Refining a minibinder against a MerR family regulator

The starting design is an 84-residue helical minibinder that rests its fourth helix against a MerR family transcriptional regulator from Actinomycetes, with further contacts from its first helix and a loop. All structures and verdicts on binding here come from computation, not experiment.

Target sequence: MSMSRRPAIRIGELSERTGVPPRMLRYYEQQGLVQPSRADNGYREYAVGDVDRVQTVRSLVRSGMPTKLIAAVVDMQAGAAGWSDNCSATLAGQLAEELRSIEDKLSCLTLSRNTLRDYLARTGLADVLAG

Starting binder: SALDELGEDLFPPLDPDKLDPDELERILERFKQESPKHAALVEKFMQFVREHRDNPESVIGGGDIFLEELFAILDKEEAEEAQQ

Co-folded model of the target and the binder:
Amino acid sequence: MSMSRRPAIRIGELSERTGVPPRMLRYYEQQGLVQPSRADNGYREYAVGDVDRVQTVRSLVRSGMPTKLIAAVVDMQAGAAGWSDNCSATLAGQLAEELRSIEDKLSCLTLSRNTLRDYLARTGLADVLAG
Amino acid sequence: SALDELGEDLFPPLDPDKLDPDELERILERFKQESPKHAALVEKFMQFVREHRDNPESVIGGGDIFLEELFAILDKEEAEEAQQ
Repeated sequence: MSMSRRPAIRIGELSERTGVPPRMLRYYEQQGLVQPSRADNGYREYAVGDVDRVQTVRSLVRSGMPTKLIAAVVDMQAGAAGWSDNCSATLAGQLAEELRSIEDKLSCLTLSRNTLRDYLARTGLADVLAG
Repeated sequence: SALDELGEDLFPPLDPDKLDPDELERILERFKQESPKHAALVEKFMQFVREHRDNPESVIGGGDIFLEELFAILDKEEAEEAQQ
């Protein structure tokens, strides 16, 4: 049994691998965004898969996504069983609003990118775009 | 550290439905006075909270970035103190 499992990792290793400070990792736990188990000595233990989860959580936090939606999005990406069967109309509405917000941001960024590209082309700096 | 492994932080959750900007500002002011070397960062966070009081979602998003920076500094200093 023990030979088929990777060892759990401690908060210090998780911090090093994700670049997220240990205090911020404890804050993520408080917010319900990551759920460590506790070892016999009471220390936090994380699965190796929590590295990817924390990286995703950090990216979504920095993008401004509401915290209560971040957990749902991360669980969907992890393929959590039964999430689609338990999705309430309220949660679905909140996800739709967030999707709309993301699409609006993408439209603004696309316009900005196109504006910059057009400016560079007009000034004869097209070689910068090729690099 | 034993706090990182065992402890719970007392910093309140940043939830739009539960956010009390006056309480957050009081917590930050106390922290600024207890940690004068971080005062500039904490004052920037407090000013951000004051400027966005009427938009809690903006406080939460911006506040988390300030918290991560502050927490990185505090964790580094705690580790350096433990080595002395």

Along the fourth helix, binder Leu67 and Phe71 lie against target Tyr27 and Met24 respectively. Binder Glu68 forms salt bridges with target Arg58 and Arg62, while Asp75 and Glu78 pair with target Arg23. Each step mutates the reference, the best design so far, and is compared with it.

The first step changes binder aspartate 75 to phenylalanine, and predicted binding is weaker. Asp75, on the fourth helix, lies against target Pro22 and engages Arg23 through a salt bridge and a hydrogen bond to its backbone. The variant cannot be placed reliably, so its contacts are unknown, but a bulky, uncharged ring probably suits this polar spot poorly.

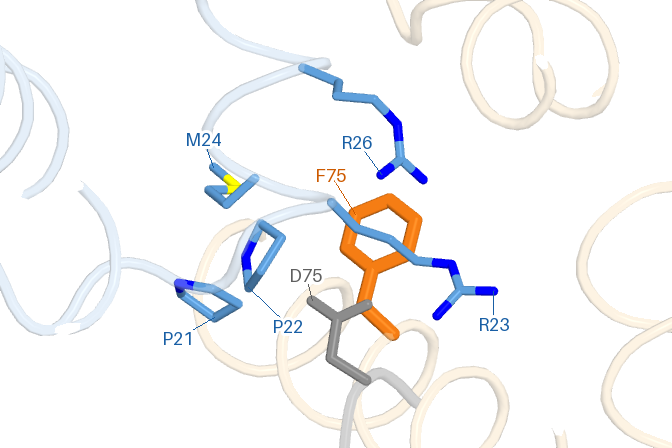
Aspartate 75 to phenylalanine, laid onto the reference pose near target Pro22 and Arg23, with the old side chain gray, the new one orange and target residues blue. Only one of the repeated predictions is pictured each time, with dashes for its possible hydrogen bonds; a bond that most other predictions lack is treated as absent in the text.

Mutating aspartate 64 to methionine gives much higher predicted affinity. On the fourth helix, Asp64 hydrogen-bonds to target Tyr27 and touches Val61, whereas methionine nestles among target Met24, Tyr27, Tyr28 and Val61. This largely nonpolar patch likely prefers a hydrophobic side chain to a charge. Binder Leu14 also gains a backbone hydrogen bond to target Gln31. This variant becomes the reference.

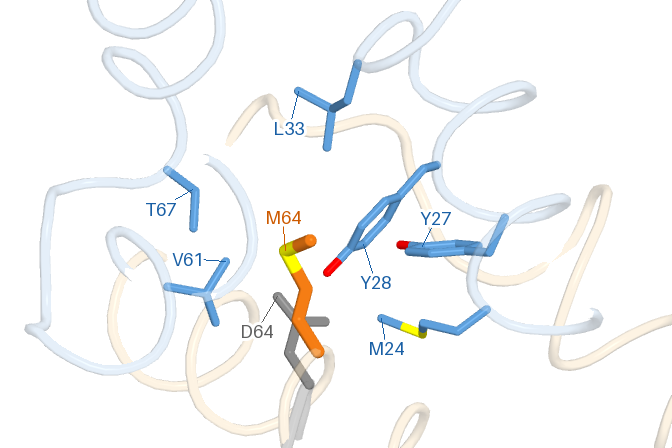
Aspartate 64 to methionine, with target Met24, Tyr27, Tyr28 and Val61.

With leucine 74 changed to aspartate, predicted binding is far weaker. Both side chains only graze target Arg23, so the local contacts do not explain the drop. Elsewhere, binder Leu14 loses target Gln31 and binder Leu67 loses Tyr27. Aspartate, a poorer helix former, may unsettle the fourth helix. Leu74 stays.

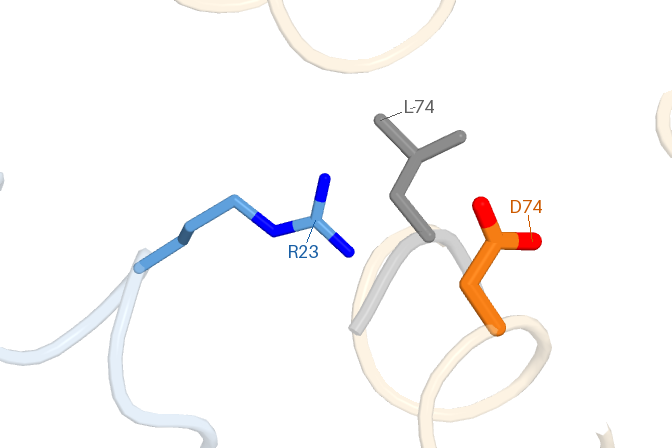
Leucine 74 to aspartate, beside target Arg23.

Shortening glutamate 68 to aspartate sharply lowers predicted affinity. The salt bridges to target Arg58 and Arg62 survive, but the packing against target Pro21, Met24 and Arg58 disappears. Charge alone seems insufficient, with glutamate's extra methylene helping to fill the site. Glu68 is retained.

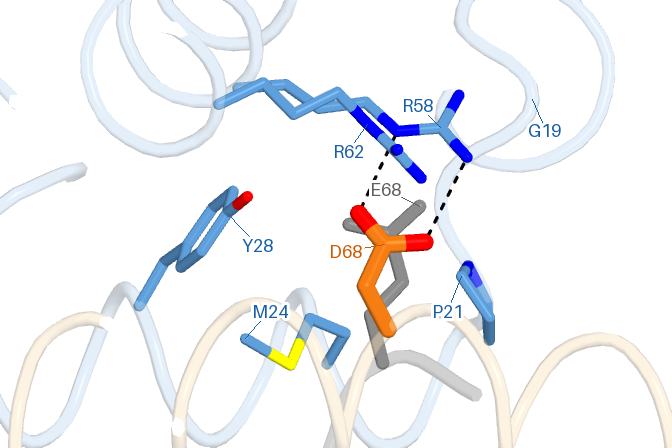
Glutamate 68 to aspartate, with target Pro21, Met24, Arg58 and Arg62.

The next step combines leucine 14 to glutamine, phenylalanine 71 to valine and leucine 74 to tyrosine, and predicted binding is much weaker. Loop position 14 trades target Gln31 and Leu33 for Lys68. Binder Val71 still meets target Pro21, Arg23 and Met24, though with a smaller side chain, and Tyr74 makes no consistent contact. Binder Glu57 and Ile60 lose target Thr67. No single mutation can be blamed, and none is kept.

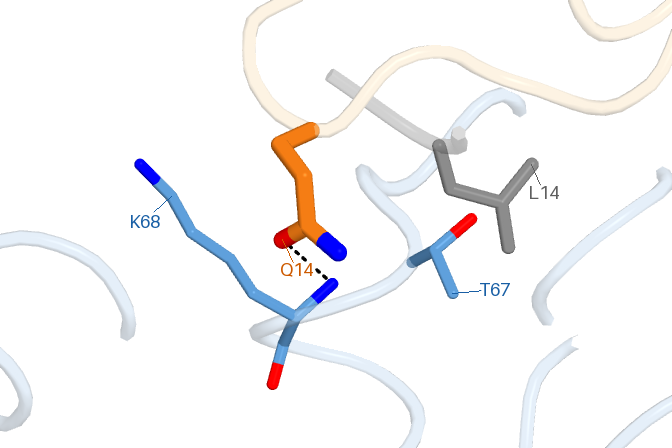
Leucine 14 to glutamine, with the old binder laid onto the new pose near target Thr67 and Lys68.

Predicted affinity rises when glycine 61 becomes glutamine. This glycine in the binder's fourth helix hardly reaches target Val61 and Thr67, while glutamine lies against target Gly64 and hydrogen-bonds to its backbone. The gain plausibly comes from reaching an exposed loop backbone and from steadying the helix. Gln61 joins the reference.

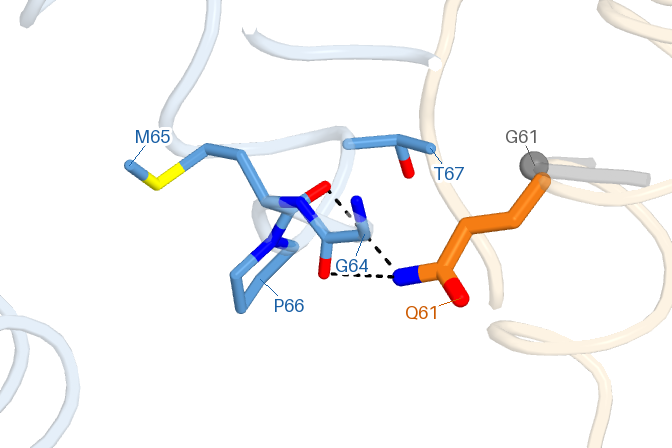
Glycine 61 to glutamine, beside target Gly64, Met65, Pro66 and Thr67.

Together, glutamate 8 to tryptophan, glutamate 68 to aspartate and leucine 74 to asparagine leave predicted binding far weaker. In the reference, Glu8 on the first helix touches target Gln30, Glu68 bridges to Arg58 and Arg62, and Leu74 skims Arg23. No dependable pose emerges for the variant, which is dropped. Asp68 is costly alone and may contribute here too.

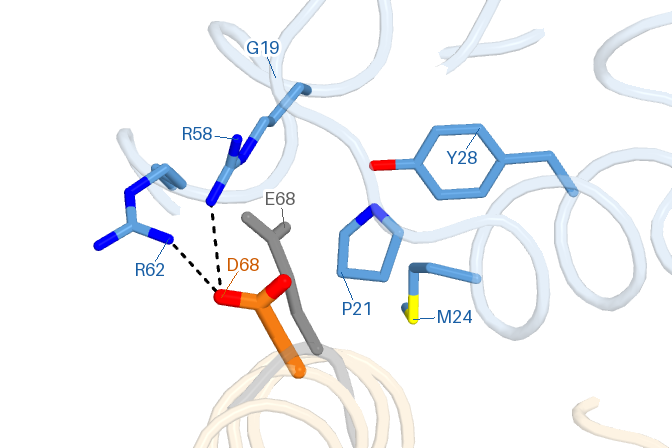
Glutamate 68 to aspartate, shown among target Pro21, Met24, Arg58 and Arg62.

Changing aspartate 75 to glutamate leaves predicted affinity about the same. The longer side chain still touches target Pro22 but gives up the salt bridge and hydrogen bond to Arg23. Those bonds therefore look dispensable, although an acid may suit these positively charged surroundings better than phenylalanine does. The reference keeps Asp75.

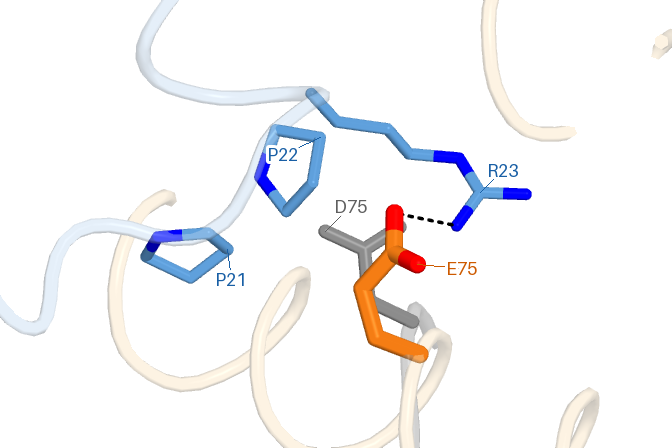
Aspartate 75 to glutamate, with target Pro21, Pro22 and Arg23.

Proline 13 to serine, glutamate 57 to asparagine and methionine 64 to leucine jointly make predicted binding stronger. Loop position 13 only brushes target Gln31 before and after. On the fourth helix, Asn57 keeps the hydrogen bond to the backbone of target Thr67 but sheds glutamate's other contacts, and Leu64 covers target Met24, Tyr27 and Val61 as methionine does. Elsewhere, binder Asp4 gains salt bridges to target Arg23 and Arg26, and Leu14 gains a backbone hydrogen bond with target Lys68, while binder Gln61 loses target Gly64. The credit cannot be divided, and all three mutations are carried forward.

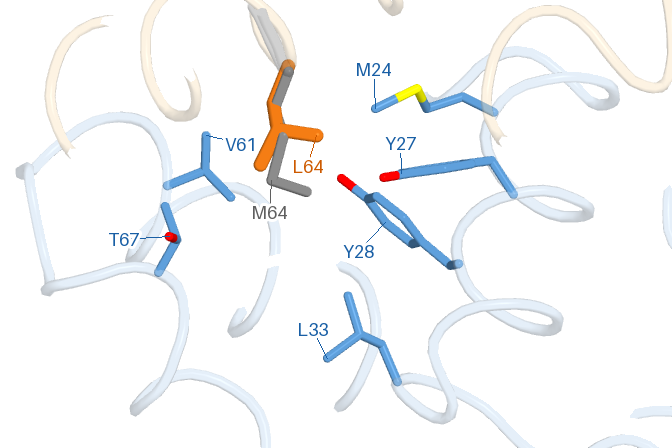
Methionine 64 to leucine, with target Met24, Tyr27, Tyr28 and Val61.

Glutamine 61 to proline lowers predicted affinity. Binder Gln61 now hydrogen-bonds to the backbone of target Val61, whereas proline makes only glancing contact with target Val61 and Met65. Proline cannot donate that bond and tends to distort helices, either of which could explain the loss. Gln61 remains.

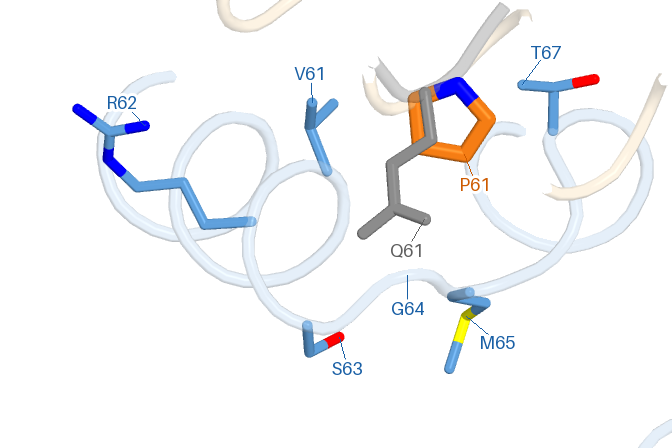
Glutamine 61 to proline, near target Val61, Gly64 and Met65.

Replacing isoleucine 60 with tyrosine makes no clear difference to predicted binding. Either side chain rests against target Thr67 from the fourth helix, suggesting that the larger ring fits but adds little. The reference is unchanged.

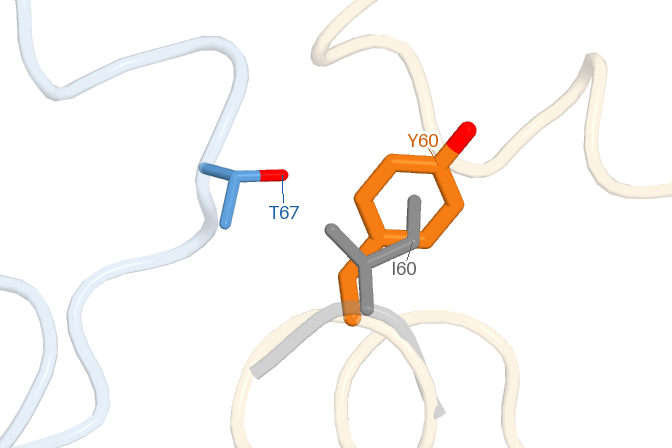
Isoleucine 60 to tyrosine, beside target Thr67.

After leucine 3 to arginine, aspartate 4 to phenylalanine and glutamate 68 to arginine, predicted affinity is far lower. In the reference, Leu3 grazes target Arg23, Asp4 pairs with Arg23 and Arg26, and Glu68 pairs with Arg58 and Arg62. The variant's placement is too uncertain to read. Removing acids and adding arginines opposite an arginine-rich surface probably causes repulsion, though the individual effects are unknown. All three are discarded.

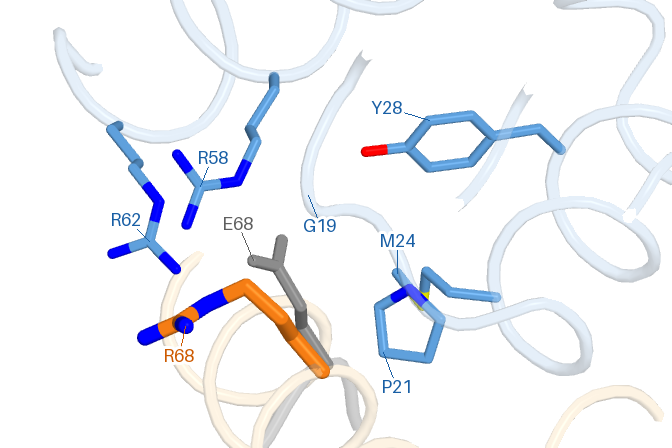
Glutamate 68 to arginine, laid onto the reference pose near target Arg58 and Arg62.

Proline 12 to leucine makes predicted binding much weaker. The backbone of Pro12, in the binder's loop, hydrogen-bonds to target Gln31, while leucine simply leans on that residue. The pose shifts, binder Phe11 loses its backbone hydrogen bonds to target Tyr27 and Gln31, and Asp4 loses Arg26. Proline's rigidity likely holds the loop in shape for these bonds, and it stays.

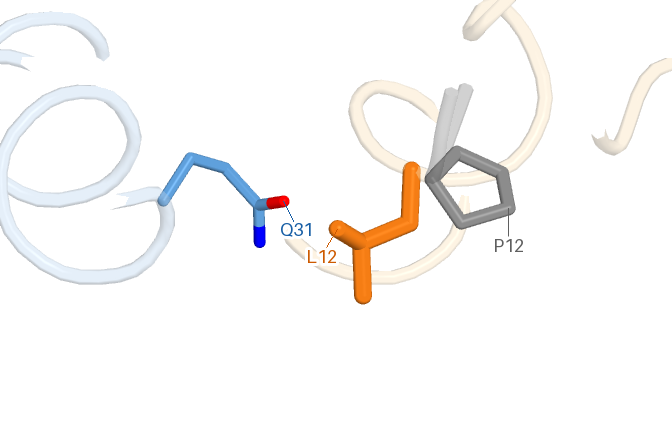
Proline 12 to leucine, with the old binder laid onto the new pose beside target Gln31.

A step joining phenylalanine 11 to leucine, proline 16 to isoleucine and leucine 74 to valine brings a large fall in predicted affinity. In the loop, Leu11 touches target Tyr27 but lacks Phe11's backbone hydrogen bonds to Tyr27 and Gln31, and Ile16 meets target Lys68 as proline does. Val74 loses leucine's faint contact with target Arg23. Binder Pro12 and Leu14 also lose interactions with Gln31. A disturbed loop is a plausible cause, but no mutation is isolated and none is adopted.

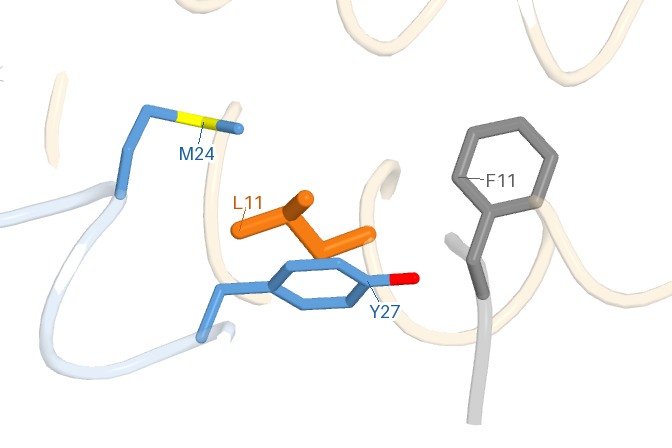
Phenylalanine 11 to leucine, with target Met24 and Tyr27.

Predicted binding is essentially unchanged by proline 16 to threonine. Pro16 lies against target Lys68, while threonine only skims Thr67 and Lys68, so this loop contact appears to matter little. The reference keeps its proline.

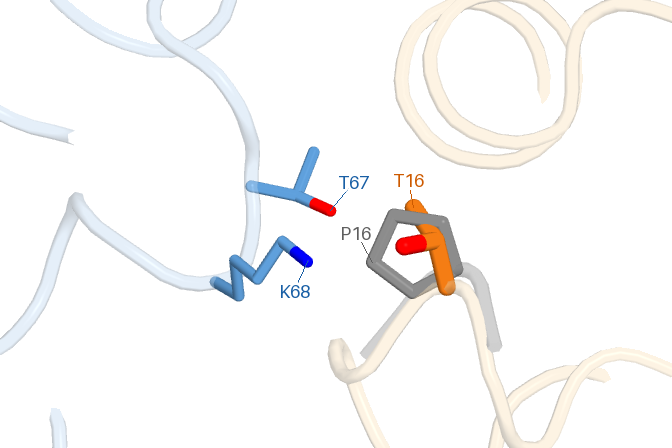
Proline 16 to threonine, near target Thr67 and Lys68.

Returning glutamine 61 to glycine leaves predicted affinity much lower. The hydrogen bond to the backbone of target Val61 vanishes, and binder Leu14 loses its packing against target Thr67 and its bond with Lys68. As with proline, a missing hydrogen bond and a less stable helix are likely reasons. Gln61 is kept.

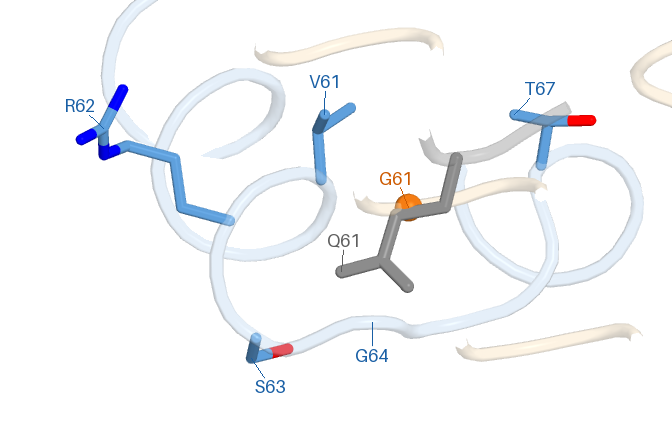
Glutamine 61 to glycine, near target Val61, Arg62 and Gly64.

The best design overall carries proline 13 to serine, glutamate 57 to asparagine, glycine 61 to glutamine and aspartate 64 to leucine. Its interface is modelled with confidence, and its predicted binding is far stronger than that of the starting design.

Final binder: SALDELGEDLFPSLDPDKLDPDELERILERFKQESPKHAALVEKFMQFVREHRDNPNSVIQGGLIFLEELFAILDKEEAEEAQQ

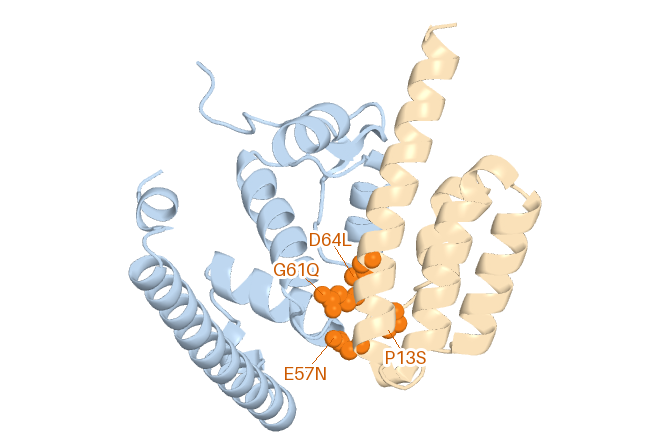
The final complex, with the target pale blue, the binder pale orange and side chains that differ from the start as orange spheres.

Against this target, the predictions favor a helix with a hydrophobic center and acidic flanks. Binder position 64 does best with leucine or methionine against target Met24, Tyr27 and Val61, supported by binder Leu67 and Phe71. Position 68 favors glutamate, long enough to pack while pairing with target Arg58 and Arg62, and position 61 favors glutamine, which can bond to the target's backbone. Acids at binder positions 4, 75 and 78 complement the region around target Arg23 and Arg26. The binder's loop, with Phe11, Pro12 and Leu14, offers backbone hydrogen bonds to target Tyr27, Gln31, Thr67 and Lys68, while binder positions 16 and 60 tolerate the substitutions tried. The predictions disfavor aspartate at binder positions 64, 68 and 74, glycine or proline at 61, phenylalanine at 75, leucine at 12 and, more tentatively, positive charge facing the target's arginines.